Target, a CopG family transcriptional regulator from Streptomyces: MPKLVLIPSDGPSEQQLAEIEAGVRASVITDFLKARSRGDSLAQLEAEYLAAQIDRSTPDGPRLSDELDALRQSTAA

Starting nanobody (VHH), numbered sequentially along the chain: EVQLLESGGGEVQPGGSLRLSCAASGFTLGLSYMSWYRQAPGKQREWVSVIIILGTTAYAESVKGRFTISRDNAKNTLYLQMSSLRAEDTAVYYCARHRRGRGGAYVASWGQGTLVTVKP

Modelled complex:
């Protein structure tokens, strides 16, 4: 029963979506790293909040929150 | 459980403007990939615009610069601001919720549609 699969032929392509998604993810990572380098704890928390929002919107994709956690750990003294 | 209810359609002169609304229930609109589609008489339904993560948008080439997709997450409502309307914009406009998966973003839910008529 193919009734459950409706694929719009004119919708945004996977490449178009992936490019937008990658750009937004990179912006969040950049904001996190900038906040960390200047010791801005509130800006770090905001970047982590945005990452969580992205993860909730893309539950099947790689988790941006996990990337930020890994980056935080790489600076442990 | 999921519902999408479009409104704001009507008759408008060429060059005019309309704002369409899509009230959503049963899910959090601001966490979903949301689109507008349209279907002119005798034609296949076509994609118009999408709003995705953190409010980033994309448009079909035929509407770029004339239409603006937006949302109000507090009201769980999607919008389409249409300007510089032309006769070829006459169609039933549909609100759609996507599921993002491998290979694309597939429509999981449709609204009932709202008719926009651009009179000659």
């Amino acid at each position: 029963m193919p009734k459950l699969v409706l694929i719009p032929s004119d919708g945004p392509s996977e490449q178009q979506l992936a490019e937008i998604e990658a750009g937004v993810r990179a912006s969040v990572i950049t904001d996190f790293l900038k906040a960390r380098s200047r010791g801005d704890s509130l800006a770090q928390l905001e970047a982590e909040y945005l990452a969580a929002q992205i993860d909730r919107s893309t539950p099947d994709g790689p988790r941006l929150s996990d990337e930020l956690d890994a980056l935080r750990q790489s600076t442990a003294a | 459980e999921v519902q999408l209810l479009e409104s704001g359609g009507g008759e408008v002169q060429p060059g005019g403007s309309l704002r369409l609304s899509c009230a959503a229930s049963g899910f959090t609109l601001g966490l979903s990939y949301m689109s507008w589609y349209r279907q002119a008489p005798g034609k296949q339904r076509e994609w118009v615009s999408v709003i995705i993560i953190l409010g980033t948008t994309a448009y079909a080439e035929s509407v770029k610069g004339r239409f603006t997709i937006s949302r109000d997450n507090a009201k769980n409502t999607l919008y389409l601001q249409m300007s510089s309307l032309r006769a070829e914009d006459t169609a039933v406009y549909y609100c759609a919720r996507h599921r993002r998966g491998r290979g694309g973003a597939y429509v999981a839910s449709w609204g009932q549609g709202t008719l926009v008529t651009v009179k000659p």

All structures and binding outcomes here were computed rather than measured.

The first step, I52L in the binder's CDR2, was computed to be strongly unfavorable. I52 had packed against target I20, and with leucine no reliable complex was predicted. Since the two side chains are similar in size and hydrophobicity, the shape of isoleucine probably mattered.

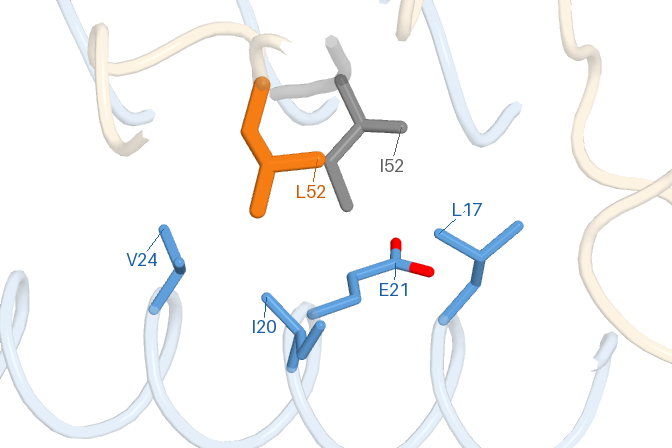
I52L with target L17, I20, E21 and V24, showing the old side chain in gray, the new one in orange and target residues in blue. The close-ups each come from a single predicted structure, whose polar contacts are dashed; only those that persist from model to model count as bonds in the text.

With G103Y in CDR3, predicted affinity was much lower than for the incumbent, still the starting design. The glycine had only grazed target E14, and the variant could not be placed with confidence. So slight a contact did not explain the loss.

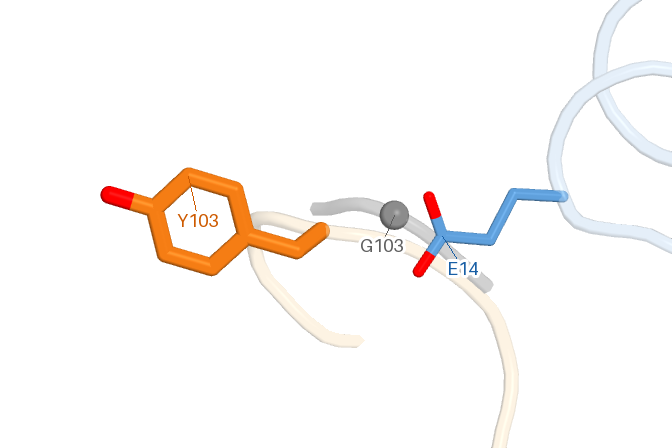
G103Y beside target E14.

L54I in CDR2 was heavily disfavored by the calculation. The leucine had rested on a hydrophobic patch formed by target V24, L50 and I54, whereas isoleucine left the binding mode uncertain. Branching next to the backbone may have been a poor fit there.

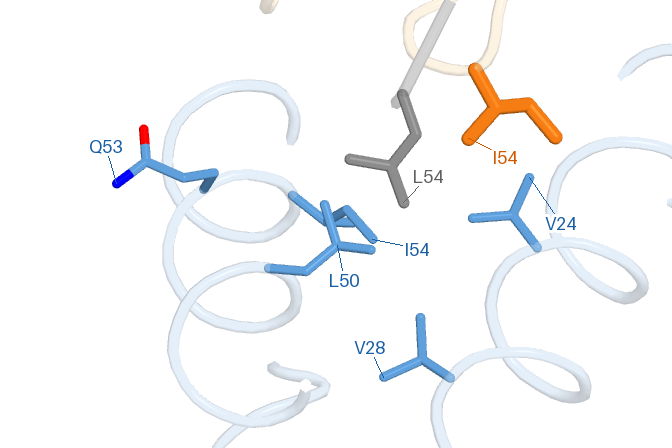
L54I with target V24, V28, L50, Q53 and I54.

The G103S variant was expected to be a far weaker binder. Glycine's faint contact with target E14 gave way to an uncertain pose. Serine adds little bulk, so this version of the loop may have relied on glycine's backbone freedom.

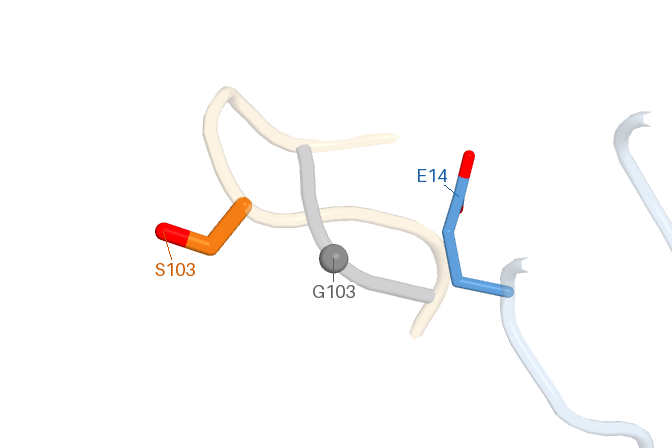
G103S laid onto the incumbent's pose, with target E14.

Y33R in CDR1 lowered predicted affinity sharply. The tyrosine had packed against target L17 and E21 and hydrogen-bonded to E21, and no dependable pose emerged without it. Arginine can pair with glutamate, but it apparently could not stand in for a rigid ring bearing a hydroxyl.

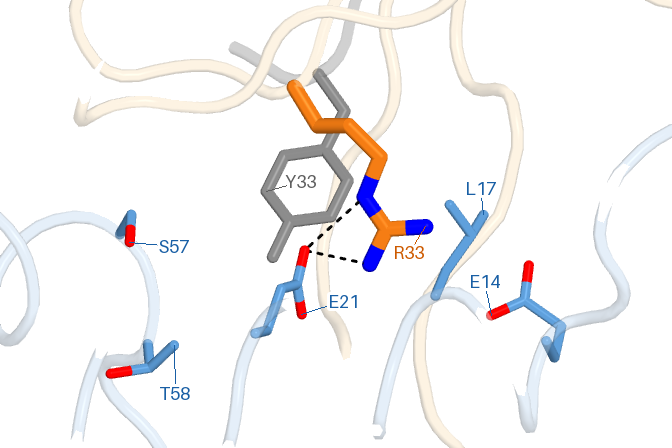
Y33R with target E14, L17, E21, S57 and T58.

G103A was computed to be unfavorable, though less so than serine or tyrosine. There was again only a marginal contact with target E14 to lose, yet the complex became uncertain. Even a methyl group seemed to burden the loop in the starting design, which remained the incumbent.

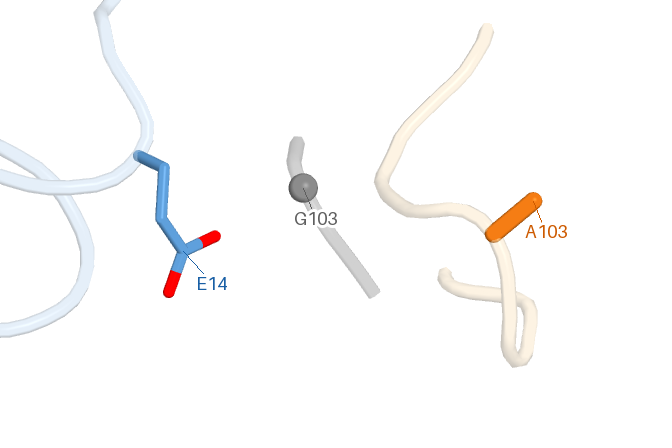
G103A superimposed on the incumbent's pose, beside target E14.

T56N in CDR2 was strongly favored by the calculation, and this variant became the incumbent. Threonine had packed against target I20. Asparagine kept that contact, reached target V24 and hydrogen-bonded to the backbone of I20. Its amide extends farther than threonine's hydroxyl, which plausibly let it engage both the side chains and the main chain of the helix. Elsewhere, the backbone of binder R102 gained a hydrogen bond to target D60.

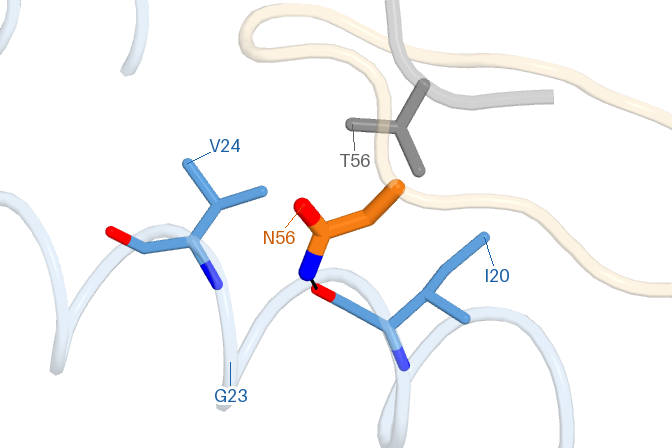
T56N with target I20, G23 and V24.

Adding T57S raised predicted affinity, and the new incumbent carried both T56N and T57S. Binder residue 57 only brushed target I20 before and after, so its contacts did not account for the benefit of removing a methyl group.

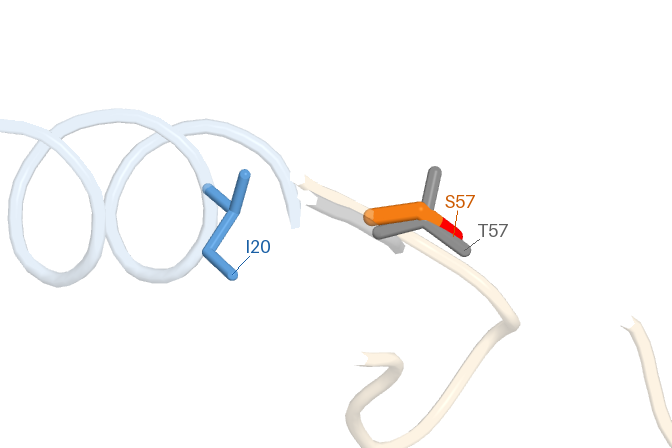
T57S beside target I20.

I52P was expected to give a much weaker binder. In this incumbent, I52 lay against target I20, E21 and V24, while the proline variant had no trustworthy pose. Proline has less reach and restricts the backbone. Together with the leucine result, this suggested a close fit to isoleucine.

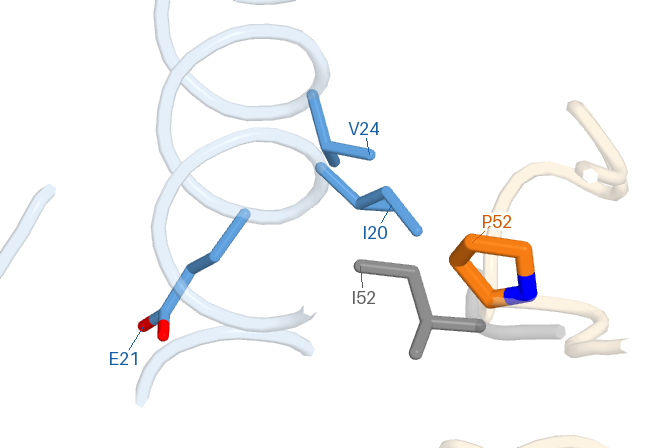
I52P with target I20, E21 and V24.

G103Y, now made alongside T56N and T57S, left predicted affinity about the same and was not kept. Glycine had grazed target E14, and tyrosine made only glancing contact with target I7 and E14. The same change had been very costly in the starting design, so glycine was not a fixed requirement. The altered CDR2 may have made the interface more tolerant.

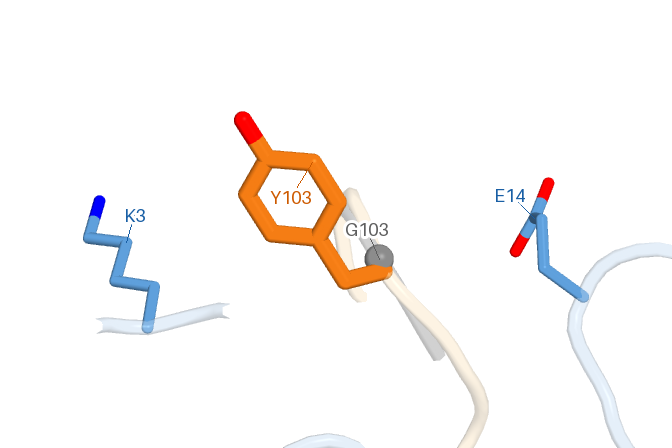
G103Y with target K3 and E14.

G104F in CDR3 was computed to be highly unfavorable. Glycine had lightly touched target E14 and L17, whereas phenylalanine packed against target G11 and the binder shifted. Binder A58 gained contact with target Q16, but the salt bridges from binder R100 to target E14 and from binder R102 to target D60 were lost. Making room for the ring probably pulled these charged pairs apart.

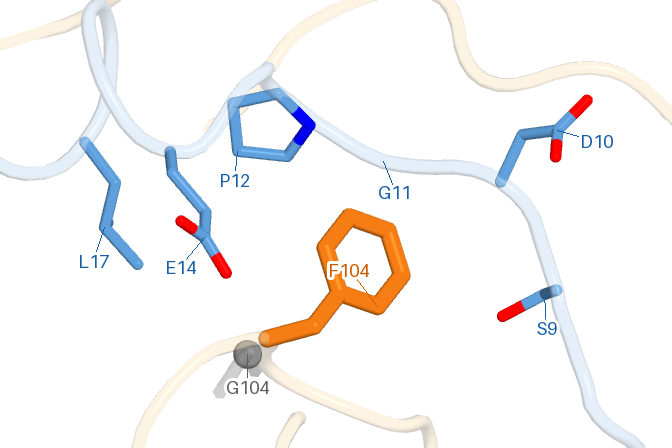
G104F with target S9, D10, G11, P12, E14 and L17.

G104V was also strongly disfavored by the calculation. Valine settled against target P12 in place of glycine's light contacts. Binder W47 traded target Q16 for D10, and binder A58 picked up Q16, while binder R100 lost its salt bridge to target E14 and its packing on L17. Both changes at 104 thus disturbed R100, suggesting that a side chain here crowded the interface.

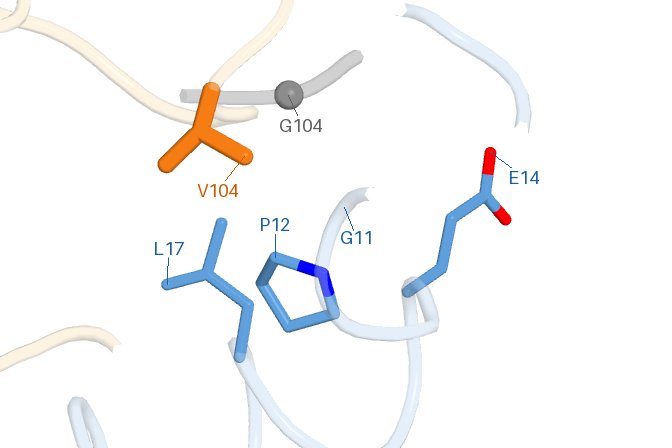
G104V with target G11, P12, E14 and L17.

For R100K in CDR3, predicted affinity was far lower. Arginine had formed salt bridges with target E14 and E21 while lying against L17. Lysine held on to E21 but lost the others and packed against target S57 instead. The charge was unchanged, so the broad guanidinium group was probably what allowed arginine to span the glutamates.

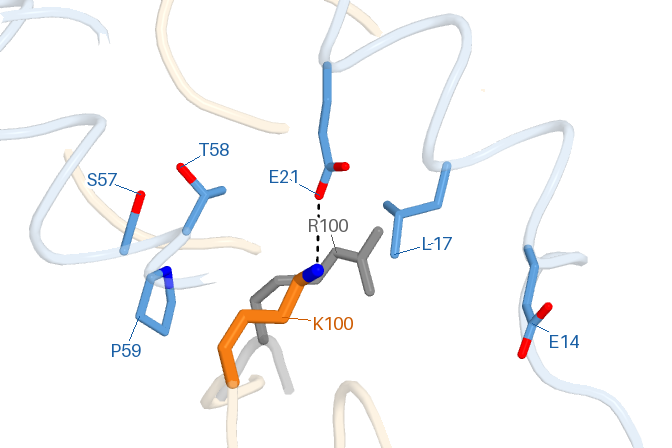
R100K with target E14, L17, E21, S57, T58 and P59.

The next step, Y106V in CDR3, was computed to be about neutral, and the incumbent stayed. Neither residue made lasting contact with the target, consistent with the aromatic ring being dispensable.

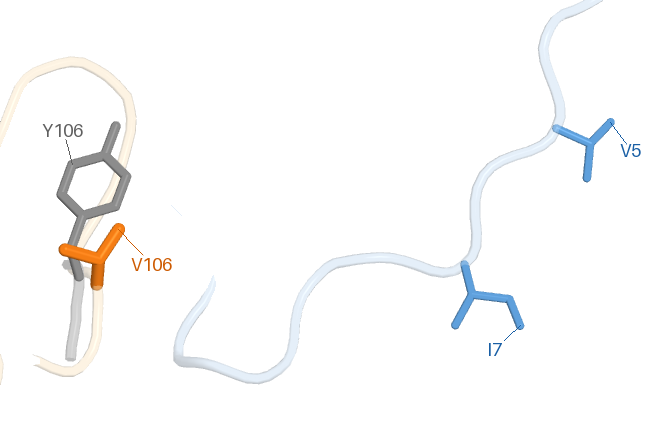
Y106V with target V5 and I7.

The Y33F variant was expected to be a much weaker binder. It kept the ring that had lain against target L17 and E21 but lacked the hydroxyl that bonded to E21, and no convincing complex was predicted. This pointed to the hydrogen bond as a major part of tyrosine's contribution.

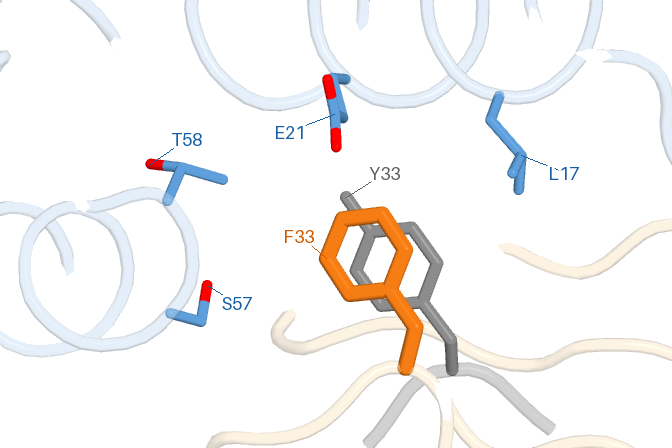
Y33F with target L17, E21, S57 and T58.

Y106P was disfavored by the calculation. Like tyrosine, proline had no persistent target contact, but binder R102 lost its salt bridge to target D60. Because valine had been tolerated, the likelier cause was proline's constraint on the CDR3 backbone rather than removal of the aromatic ring.

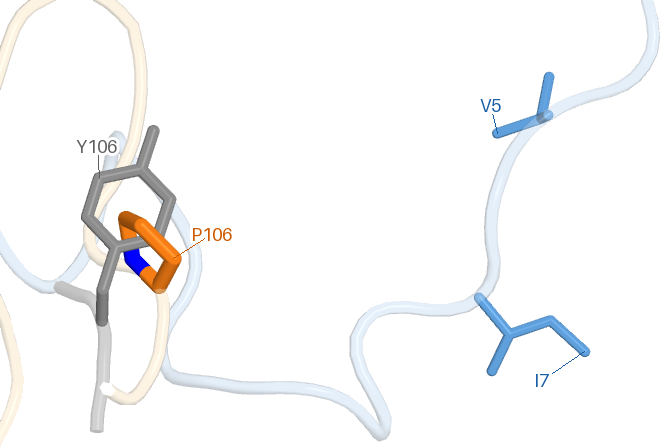
Y106P with target V5 and I7.

R102Y made little difference to predicted affinity and was not carried forward. Arginine had packed against target D60 and formed a salt bridge with it. Tyrosine kept the packing and bonded to D60 through its own backbone, which may have offset the lost charge pair.

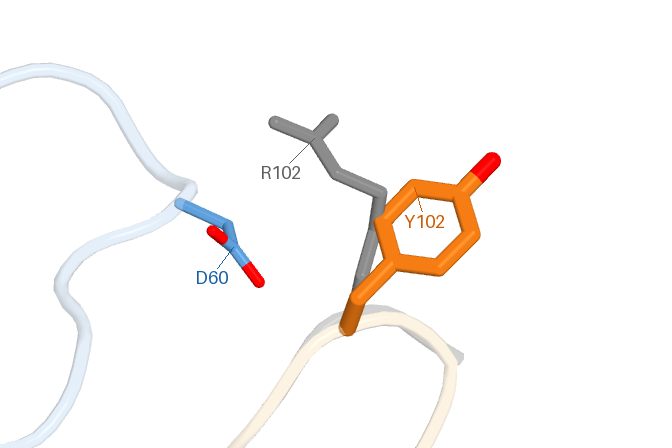
R102Y beside target D60.

L54K was neither favored nor disfavored by the calculation, so leucine stayed. Lysine preserved leucine's packing against target V24 and L50, added packing and a hydrogen bond with target S27, and formed a salt bridge with target D31. Its flexible hydrocarbon stem apparently fitted where isoleucine had not, although isoleucine was tested only in the starting design. The new polar contacts may have merely repaid the cost of taking a charged group partly out of water.

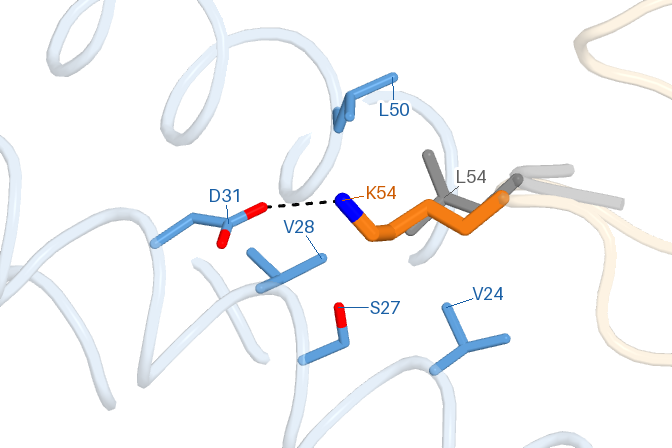
L54K with target V24, S27, V28, D31 and L50.

S57A in the binder's CDR2 left predicted affinity essentially unchanged and was not adopted. Both residues only skimmed target I20. The serine hydroxyl therefore seemed unnecessary, and the earlier gain over threonine may have come from a smaller, unbranched side chain.

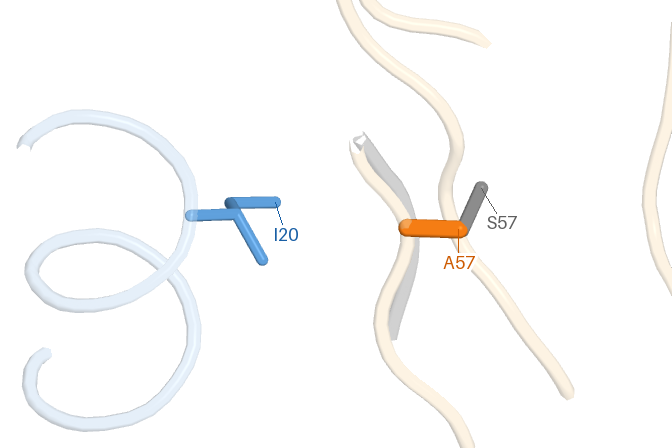
S57A beside target I20.

The best design overall carried T56N and T57S and was expected to be a far stronger binder than the start, with moderate confidence in its predicted interface. Its sequence was: EVQLLESGGGEVQPGGSLRLSCAASGFTLGLSYMSWYRQAPGKQREWVSVIIILGNSAYAESVKGRFTISRDNAKNTLYLQMSSLRAEDTAVYYCARHRRGRGGAYVASWGQGTLVTVKP

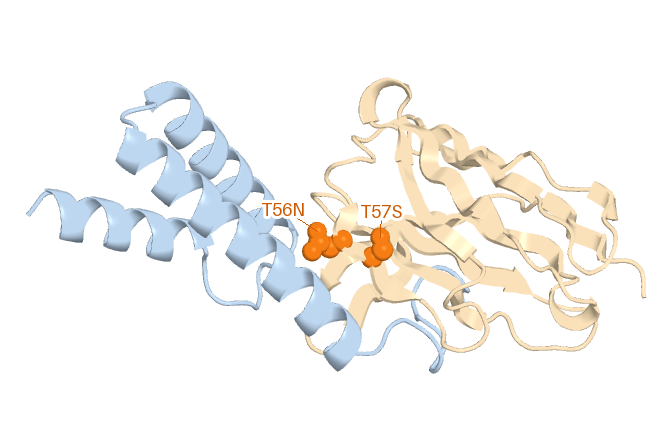
The whole final complex, with the target in pale blue, the binder in pale orange and the side chains changed by T56N and T57S as orange spheres.

The predictions favored a binder that covered the target's hydrophobic helical surface with CDR2. Binder I52 lay against target I20, E21 and V24, and binder I53 and L54 against target V24 and L50, with lysine an acceptable alternative at 54. Asparagine was preferred at binder 56, where it packed against target I20 and V24, although its hydrogen bond was not evident in the final complex. Serine or alanine suited binder 57. Framework W47 and V50 covered the target loop around P12 but were never varied.

On the acidic surface around target E14 and E21, the predictions favored specific polar groups on the binder: tyrosine with its hydroxyl at 33, arginine at 100, and glycine at 104, probably to leave room for R100's contacts. Binder positions 102 and 106 were more permissive, and 103 accepted tyrosine once both CDR2 changes were present. The calculations argued against bulk at 104, proline at 52 or 106, arginine at 33, and the seemingly conservative changes I52L, L54I, Y33F and R100K, each of which sharply lowered predicted affinity.